# Reading a Binding Site Through Its Mutations: A Nanobody Against a Phage Integrase Domain

Asp28 is the residue to look at first on this target. It is an acidic side chain on a helix, with the basic Lys25 and Arg30 close by in the sequence, and three neighbouring residues of the starting binder meet it. The target is a phage integrase central domain-containing protein from unclassified Gilliamella. Phage integrases are enzymes that cut and rejoin DNA at specific sites.

The binder is a nanobody, a single antibody domain that grips its target mainly through three loops, CDR1, CDR2 and CDR3. Residues are numbered sequentially along each chain. Every structure and every outcome below is computed by a model; nothing here has been measured at the bench.

Target sequence: MFFLSKLFKSTKPQTVNQWLDEYIKILDGRNLKPKTIEIKTYLIKVIRQQIGDNPLPQITPPDISKIIKIYTDQDKAPSAKCMYHLLKDVFREAYAHGWNDRNPAEP

Starting binder sequence: QVQLVESGGGLVQVGGSLRLSCVVSGSISRFDIMGWYRQAPGKRREMVADITFGGLTNYAGSVKGRFTISRDNAKKTSYLQMNNVKPEDTGVYYCRLSGSGSYWGQGTQVTVSS

In the starting model, CDR1 covers the target's Asp28 and the greasy patch around it: binder Phe31 lies against Ile24, Leu27, Leu32 and Ile37. CDR2 reaches Glu38, Tyr42 and Lys45, where binder Asp50 forms a salt bridge with Lys45. CDR3 meets Ile24 and Arg48. Each step below changes the working design, meaning the best design so far. Try to guess each outcome before reading the result.

## 1. Phe31Met with Gly55Tyr

Does the variant carrying Phe31Met in CDR1 and Gly55Tyr in CDR2 enhance binding of the nanobody to the target?

Result: No, it is predicted to reduce binding, so the working design stays as it was. Phe31 touches six target residues, while Met31 keeps only Ile24 and Leu27 and adds Lys40. Gly55 just grazes Glu38, and Tyr55 finds no lasting partner. Losing a broad aromatic ring is a plausible reason for the drop, but the two mutations come together and the share of each is unknown.

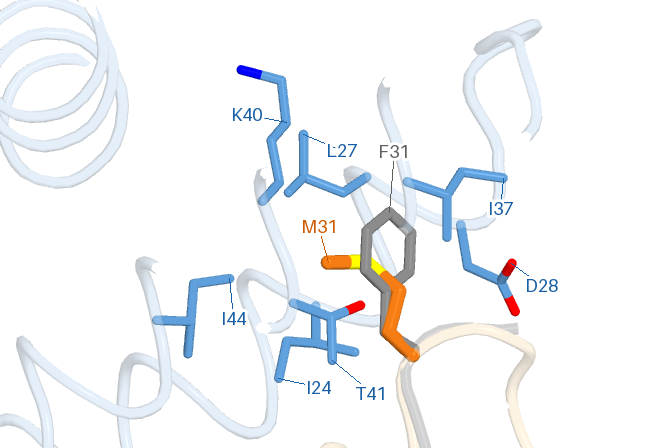
Phe31Met in close-up, with the old side chain in gray, the new one in orange and target residues including Ile24, Leu27 and Lys40 in blue. In every panel, a dashed line is a polar contact in that particular model; the text follows the consensus of the predictions, so the two can differ.

## 2. Gly99Phe

Answer with up, down, or flat: how does Gly99Phe, in CDR3, affect binding?

Result: Down, and by a large margin in the prediction; the working design is unchanged. Gly99 uses its backbone to hydrogen-bond the target's Arg48. With Phe99 the model cannot settle on a reliable placement, so there are no new contacts to read. A likely reason is size: glycine has no side chain, and phenylalanine needs room for a bulky one.

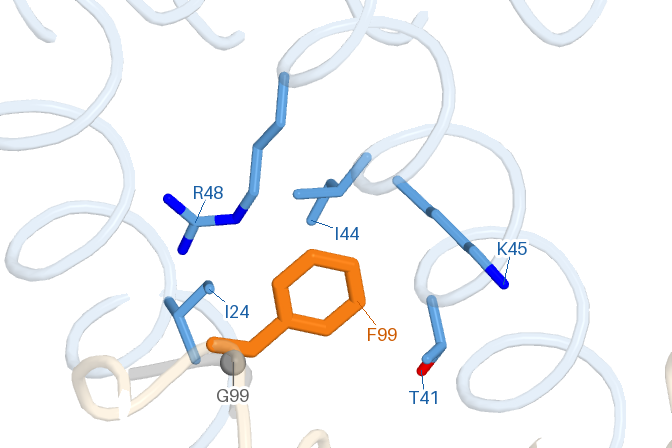
Gly99Phe in close-up, with target residues including Ile24, Lys45 and Arg48.

## 3. Ser29Asp with Thr52Arg

Is the pair Ser29Asp, in CDR1, and Thr52Arg, in CDR2, bad news for binding?

Result: Yes, predicted binding suffers badly, and the working design stays. Ser29 hydrogen-bonds the target's Asp28. Thr52 hydrogen-bonds Glu38 and rests against Thr41 and Tyr42. Neither replacement is placed with confidence. Asp29 would bring a negative charge towards the negative Asp28, which may contribute, but the pair cannot be untangled.

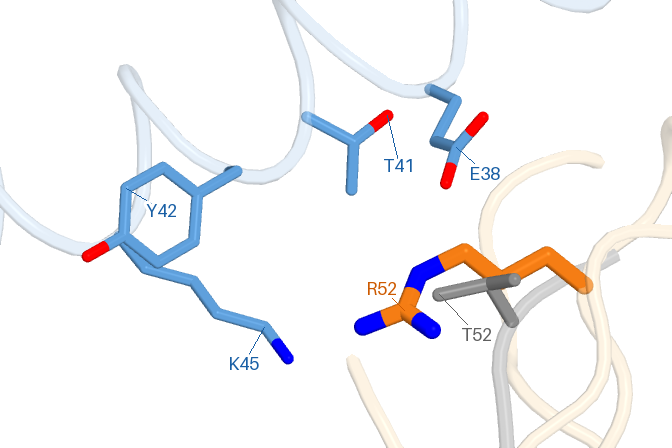
Thr52Arg in close-up, with target residues Glu38, Thr41, Tyr42 and Lys45.

## 4. Ser98Gln

Does the Ser98Gln variant, changed in CDR3, enhance binding of the nanobody to the target?

Result: Yes, it is predicted to enhance binding, and Gln98 is carried forward in the working design. Ser98 has no lasting contact with the target, whereas Gln98 lies against Arg48. The longer side chain probably helps by reaching a neighbour that serine is too short to touch. This mutation is made alone, so the gain belongs to it.

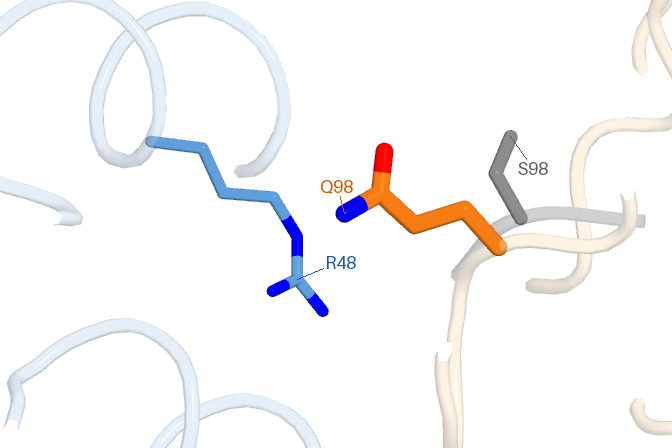
Ser98Gln in close-up, with target residue Arg48.

## 5. Phe53Lys with Gly101Tyr

Up, down, or flat: how does combining Phe53Lys, in CDR2, with Gly101Tyr, in CDR3, affect binding?

Result: Down, with a large predicted loss, and neither mutation is kept. The contacts say little about why. Phe53 only brushes the target's Glu38, and so does Lys53, with no salt bridge despite the opposite charges. Gly101 has a slight contact with Asp21 that Tyr101 does not hold. Changes this small at the interface do not account for so large a drop.

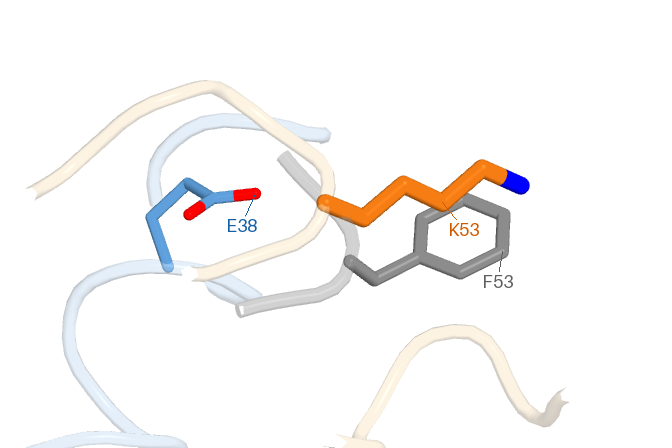
Phe53Lys in close-up, with target residue Glu38.

## 6. Asp32Ser

Is Asp32Ser, in CDR1, bad news for binding?

Result: No, good news: predicted binding rises, and Ser32 joins Gln98 in the working design. Asp32 has no steady partner on the target, and Ser32 merely grazes Thr41. Elsewhere contacts are traded. Phe31 gains Lys40 but loses Thr41, the backbone of Gly54 lets go of Glu38, and the side chain of Ser100 swaps Ile24 for a hydrogen bond to the backbone of Asp21. The contacts do not clearly explain the gain; removing a charge that had no partner may be part of it.

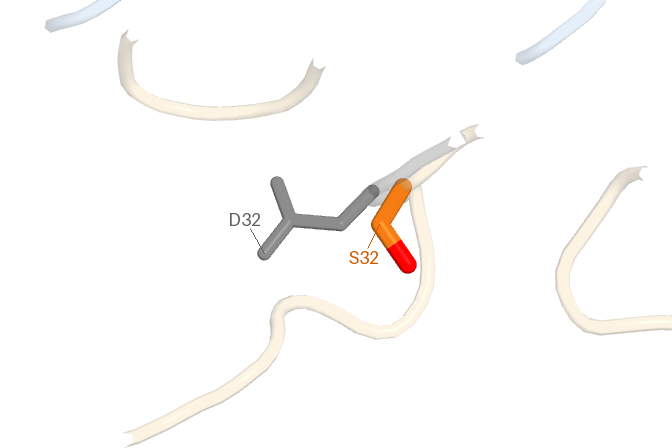
Asp32Ser in close-up, with no target residue close enough to be drawn.

## 7. Leu56Arg with Asn58Asp

Does the variant with Leu56Arg and Asn58Asp, both in CDR2, enhance binding of the nanobody to the target?

Result: Yes, predicted binding improves, and both mutations enter the working design. Leu56 holds Glu38 through its backbone; Arg56 rests against Tyr42 instead. Asn58 only skims Lys45, while Asp58 forms a salt bridge with it. Phe31 regains Thr41 and the backbone of Gly54 regains Glu38, though Ser100 and Gly101 lose their hydrogen bonds to the backbone of Asp21. The new pairing of opposite charges at Lys45 is a reasonable source of the gain, but neither mutation has been tested alone.

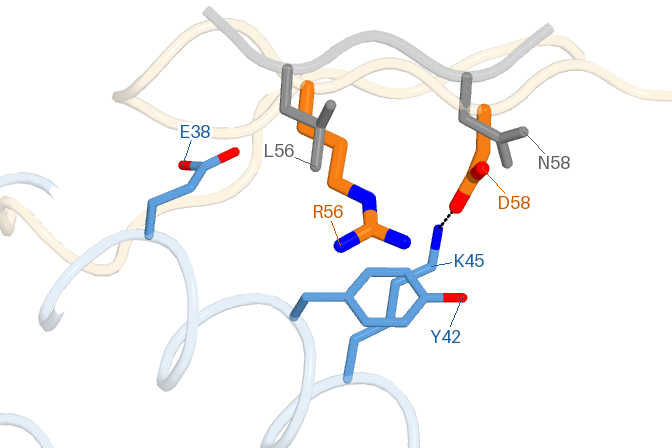
Leu56Arg and Asn58Asp in close-up, with target residues Glu38, Tyr42 and Lys45.

## 8. Phe31Trp

Up, down, or flat: how does Phe31Trp, in CDR1, affect binding?

Result: Flat, according to the prediction, so Phe31 stays in the working design. Trp31 keeps most of the phenylalanine's neighbours, including Ile24, Leu27 and Ile37. It loses Thr41, gains Leu32 and adds a hydrogen bond to Asp28, while Ser29 gives up its own bond to that residue. One large aromatic side chain seems able to stand in for another here.

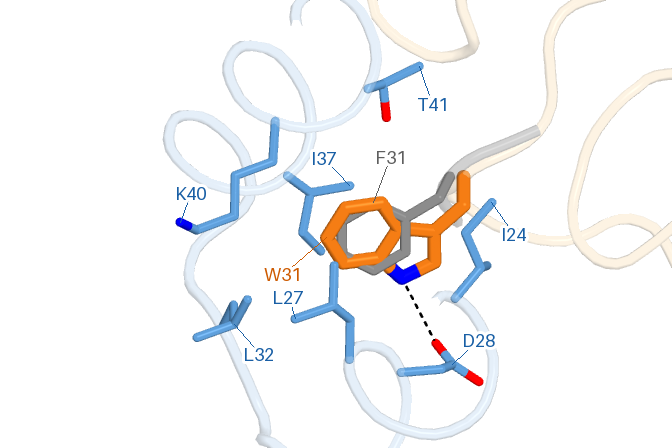
Phe31Trp in close-up, with target residues including Ile24, Leu27, Asp28 and Ile37.

## 9. Phe31Thr

Is Phe31Thr bad news for binding?

Result: Yes, predicted binding suffers heavily, and the working design keeps Phe31. Thr31 still touches Ile24 and Ile37 but loses Leu27, Asp28, Lys40 and Thr41. Threonine is probably too small to cover the surface that the aromatic ring covers.

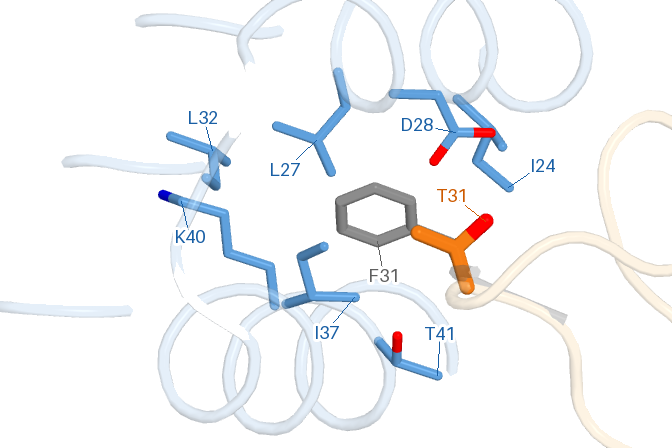
Phe31Thr in close-up, with target residues including Ile24, Leu27, Ile37 and Thr41.

## 10. Gly99Arg with Ser100Thr

Does the variant with Gly99Arg and Ser100Thr, neighbours in CDR3, enhance binding of the nanobody to the target?

Result: No, it is predicted to reduce binding severely, and neither mutation is kept. Gly99's backbone bond to Arg48 disappears, and Arg99 has only fleeting contacts with Asp21, Ile24 and Arg48. Thr100 stays against Lys25 but loses Ile24. In CDR1, Ser29 also loses its bond to Asp28. Placing a positive arginine near the positive Arg48 may be unfavourable, though the share of each mutation remains open.

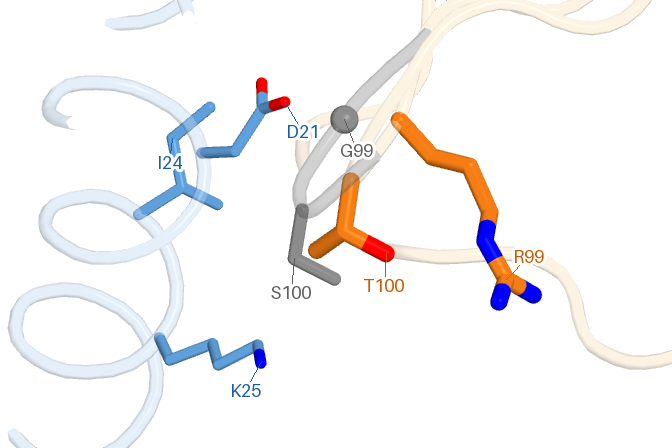
Gly99Arg and Ser100Thr in close-up, with target residues Asp21, Ile24 and Lys25.

## 11. Arg56Lys

Up, down, or flat: how does Arg56Lys, in CDR2, affect binding?

Result: Flat in the prediction, and the working design keeps Arg56. Arg56 rests against Tyr42. Lys56 gives that up and hydrogen-bonds Glu38 through its backbone, while Gly54 loses its own backbone bond to the same residue. Positive charge is preserved and one link to Glu38 replaces another, which fits the lack of change.

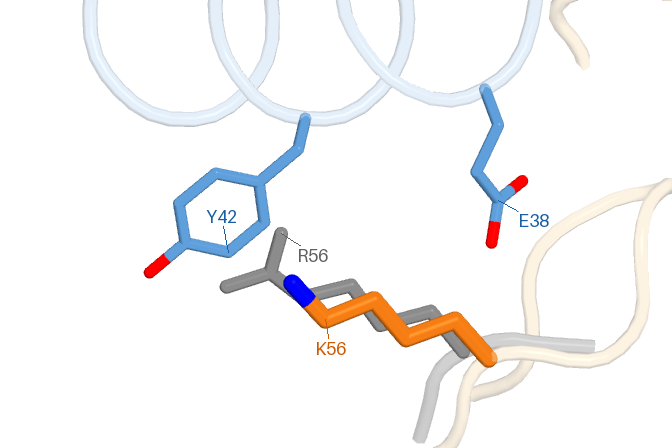
Arg56Lys in close-up, with target residues Glu38 and Tyr42.

## 12. Ser29Lys

Is Ser29Lys, in CDR1, bad news for binding?

Result: Yes, predicted binding suffers, and Ser29 remains. Ser29 hydrogen-bonds Asp28, but Lys29 only brushes past it. Opposite charges might suggest a salt bridge, yet none appears in the model. Phe31 also loses Lys40, while the backbone of Gly101 gains a bond to Asp21. The lost serine bond is the likeliest reason: small and polar seems to suit this spot better than long and charged.

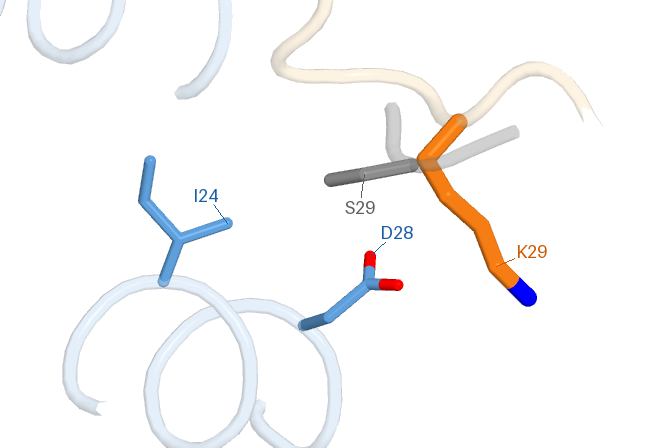
Ser29Lys in close-up, with target residues Ile24 and Asp28.

## 13. Phe31Arg

Does the Phe31Arg variant enhance binding of the nanobody to the target?

Result: No, it is predicted to reduce binding by a large margin, and Phe31 stays. The model gives Arg31 no dependable position, so only the old contacts can be read: Ile24, Leu27, Asp28, Ile37, Lys40 and Thr41. Three of those are greasy, and a charged side chain is probably a poor match for them, even with Asp28 nearby.

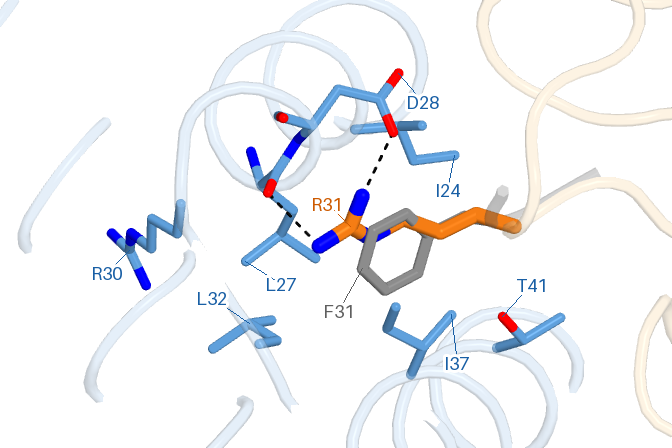
Phe31Arg in close-up, with target residues including Ile24, Leu27, Asp28 and Ile37.

## 14. Gly99Gln

Up, down, or flat: how does Gly99Gln, in CDR3, affect binding?

Result: Flat, as predicted, and the working design keeps Gly99. Gln99 still makes the backbone hydrogen bond to Arg48. Around it, Ser100 and Gly101 gain bonds to Asp21, while Phe31 loses Ile24 and Lys40. Keeping the Arg48 bond probably helps this uncharged side chain to be tolerated.

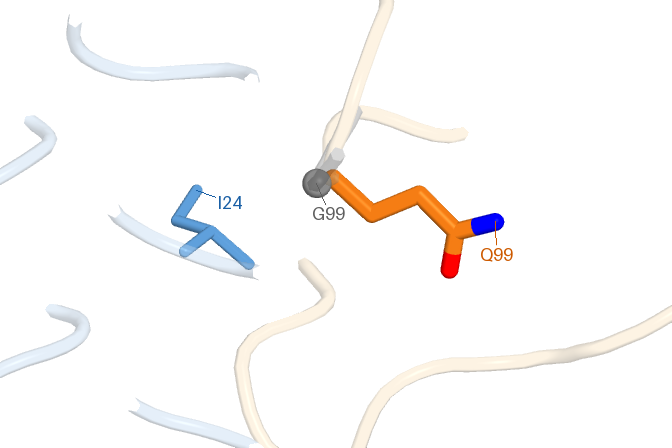
Gly99Gln in close-up, with target residue Ile24.

## 15. Ser100Asn

Is Ser100Asn, in CDR3, bad news for binding?

Result: No, it's neutral news: predicted binding hardly moves, and Ser100 stays in the working design. Both side chains lie against Ile24 and Lys25. Swapping one small polar residue for a slightly larger one leaves the contacts intact, which fits the outcome.

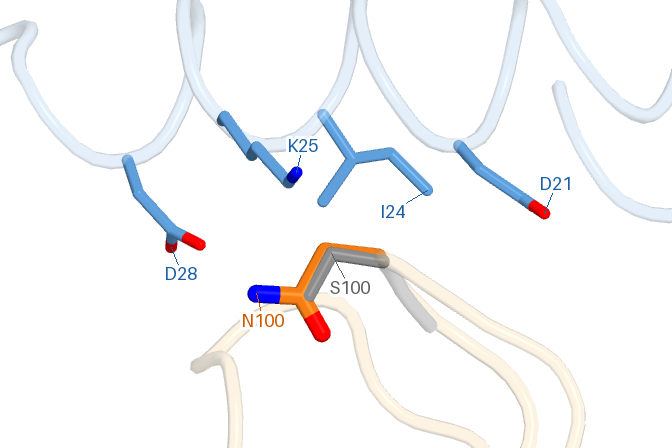
Ser100Asn in close-up, with target residues Asp21, Ile24, Lys25 and Asp28.

## 16. Arg30Tyr with Gln98Tyr

Does the variant with Arg30Tyr, in CDR1, and Gln98Tyr, in CDR3, enhance binding of the nanobody to the target?

Result: No, it is predicted to reduce binding, and both original residues stay. Arg30 and Tyr30 alike rest against Ile37. Gln98 lies against Arg48, but Tyr98 drops that contact and only grazes Lys45. Phe31 loses Lys40, and Ser100 gains a bond to the backbone of Asp21. The lost Arg48 contact may matter most, though the pair does not prove it.

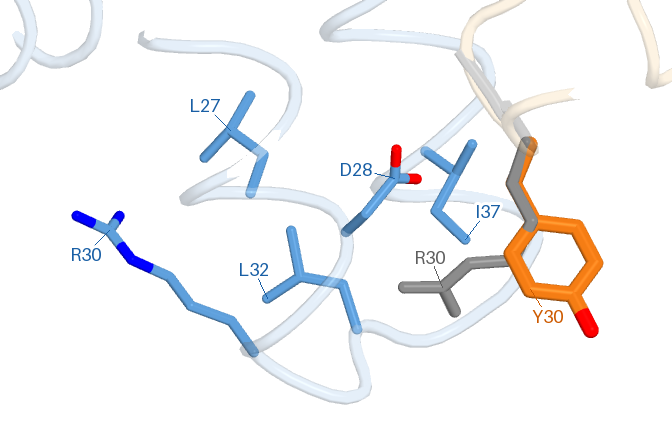
Arg30Tyr in close-up, with target residues including Leu27, Asp28 and Ile37.

## 17. Arg30Gln with Ser100Arg

Up, down, or flat: how does joining Arg30Gln, in CDR1, to Ser100Arg, in CDR3, affect binding?

Result: Flat in the prediction, so the working design stays put. Gln30 keeps the contact with Ile37. Arg100 keeps Ile24 and Lys25 and adds a salt bridge with Asp28. That extra pairing brings no overall gain; a cost elsewhere may cancel it, but the contacts do not show one.

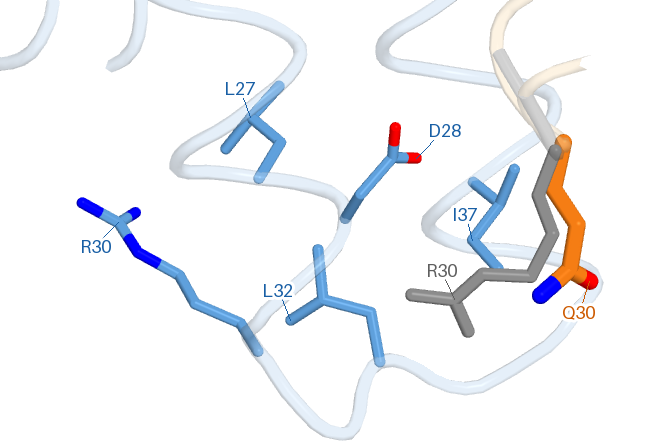
Arg30Gln in close-up, with target residues including Leu27, Asp28 and Ile37.

## 18. Arg30Leu with Gly54Asn

Is the pair Arg30Leu, in CDR1, and Gly54Asn, in CDR2, bad news for binding?

Result: Yes, predicted binding suffers, and neither mutation is kept. Leu30 still sits against Ile37, as Arg30 does. Gly54 gives up its backbone bond to Glu38, and the side chain of Asn54 bonds to the backbone of Pro34 instead. The lost Glu38 bond is a possible cause, but the two mutations are not separated.

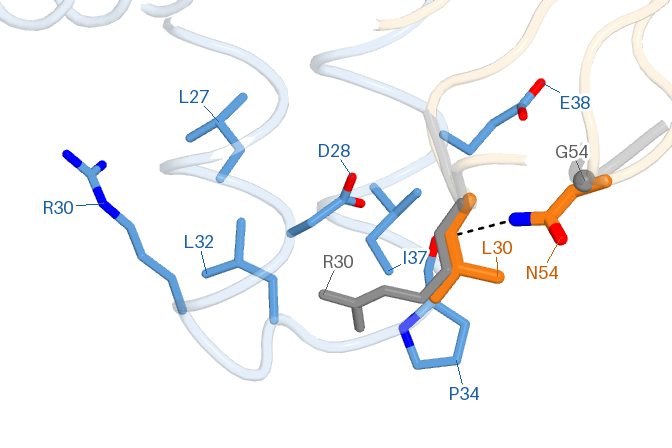
Arg30Leu and Gly54Asn in close-up, with target residues including Pro34, Ile37 and Glu38.

## 19. Asp50Glu

Does the Asp50Glu variant, changed in CDR2, enhance binding of the nanobody to the target?

Result: No, binding is predicted to be unaltered, and Asp50 stays. Both acids form the salt bridge with Lys45. Phe31 loses Thr41, while Ser100 and Gly101 gain bonds to Asp21. The shared negative charge probably explains why the swap is tolerated.

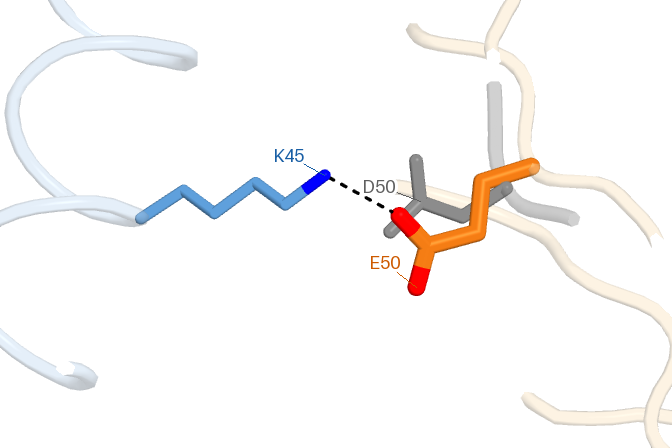
Asp50Glu in close-up, with target residue Lys45.

## The final design

The best design carries Ser98Gln, Asp32Ser, Leu56Arg and Asn58Asp. Its predicted binding is far better than that of the starting nanobody, and its modelled interface is confident.

Final binder sequence: QVQLVESGGGLVQVGGSLRLSCVVSGSISRFSIMGWYRQAPGKRREMVADITFGGRTDYAGSVKGRFTISRDNAKKTSYLQMNNVKPEDTGVYYCRLQGSGSYWGQGTQVTVSS

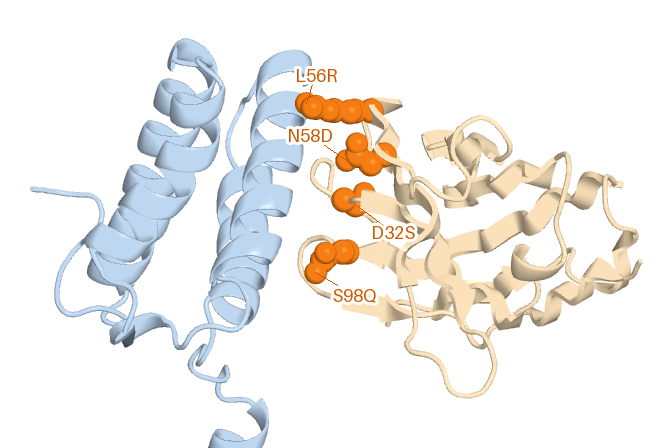
The whole final complex, with the target in pale blue, the binder in pale orange and the side chains that differ from the start as orange spheres.

## What this target wants from a binder

The predictions favor a large aromatic residue at binder position 31, over the target's Ile24, Leu27 and Ile37. Phenylalanine and tryptophan perform alike, threonine and arginine fare far worse, and methionine does worse in a pair. Beside it, serine at 29 suits Asp28 better than lysine does; aspartate there has only been seen in a failing pair. Position 30 rests against Ile37 whichever side chain it carries, and its own effect is never isolated. At 32, serine is favored over an unpartnered aspartate.

In CDR2, the target's Lys45 calls for acid. Aspartate or glutamate serves at 50, and aspartate at 58 adds a second salt bridge, though its benefit is tied to the arginine at 56. Lysine works as well as arginine at 56. Threonine at 52 and glycine at 54 both engage Glu38, and the only changes tried there, each within a pair, lower predicted binding.

In CDR3, glutamine at 98 is favored for reaching Arg48. Position 99 should keep its backbone bond to Arg48: glycine and glutamine do, while phenylalanine is strongly disfavored and arginine falls in a losing pair. Position 100 accepts serine or asparagine, and arginine when paired with glutamine at 30.

What to avoid, on these predictions, is a small or charged residue at 31, bulk at 99, and the combined change at 53 and 101, whose large cost the contacts leave unexplained.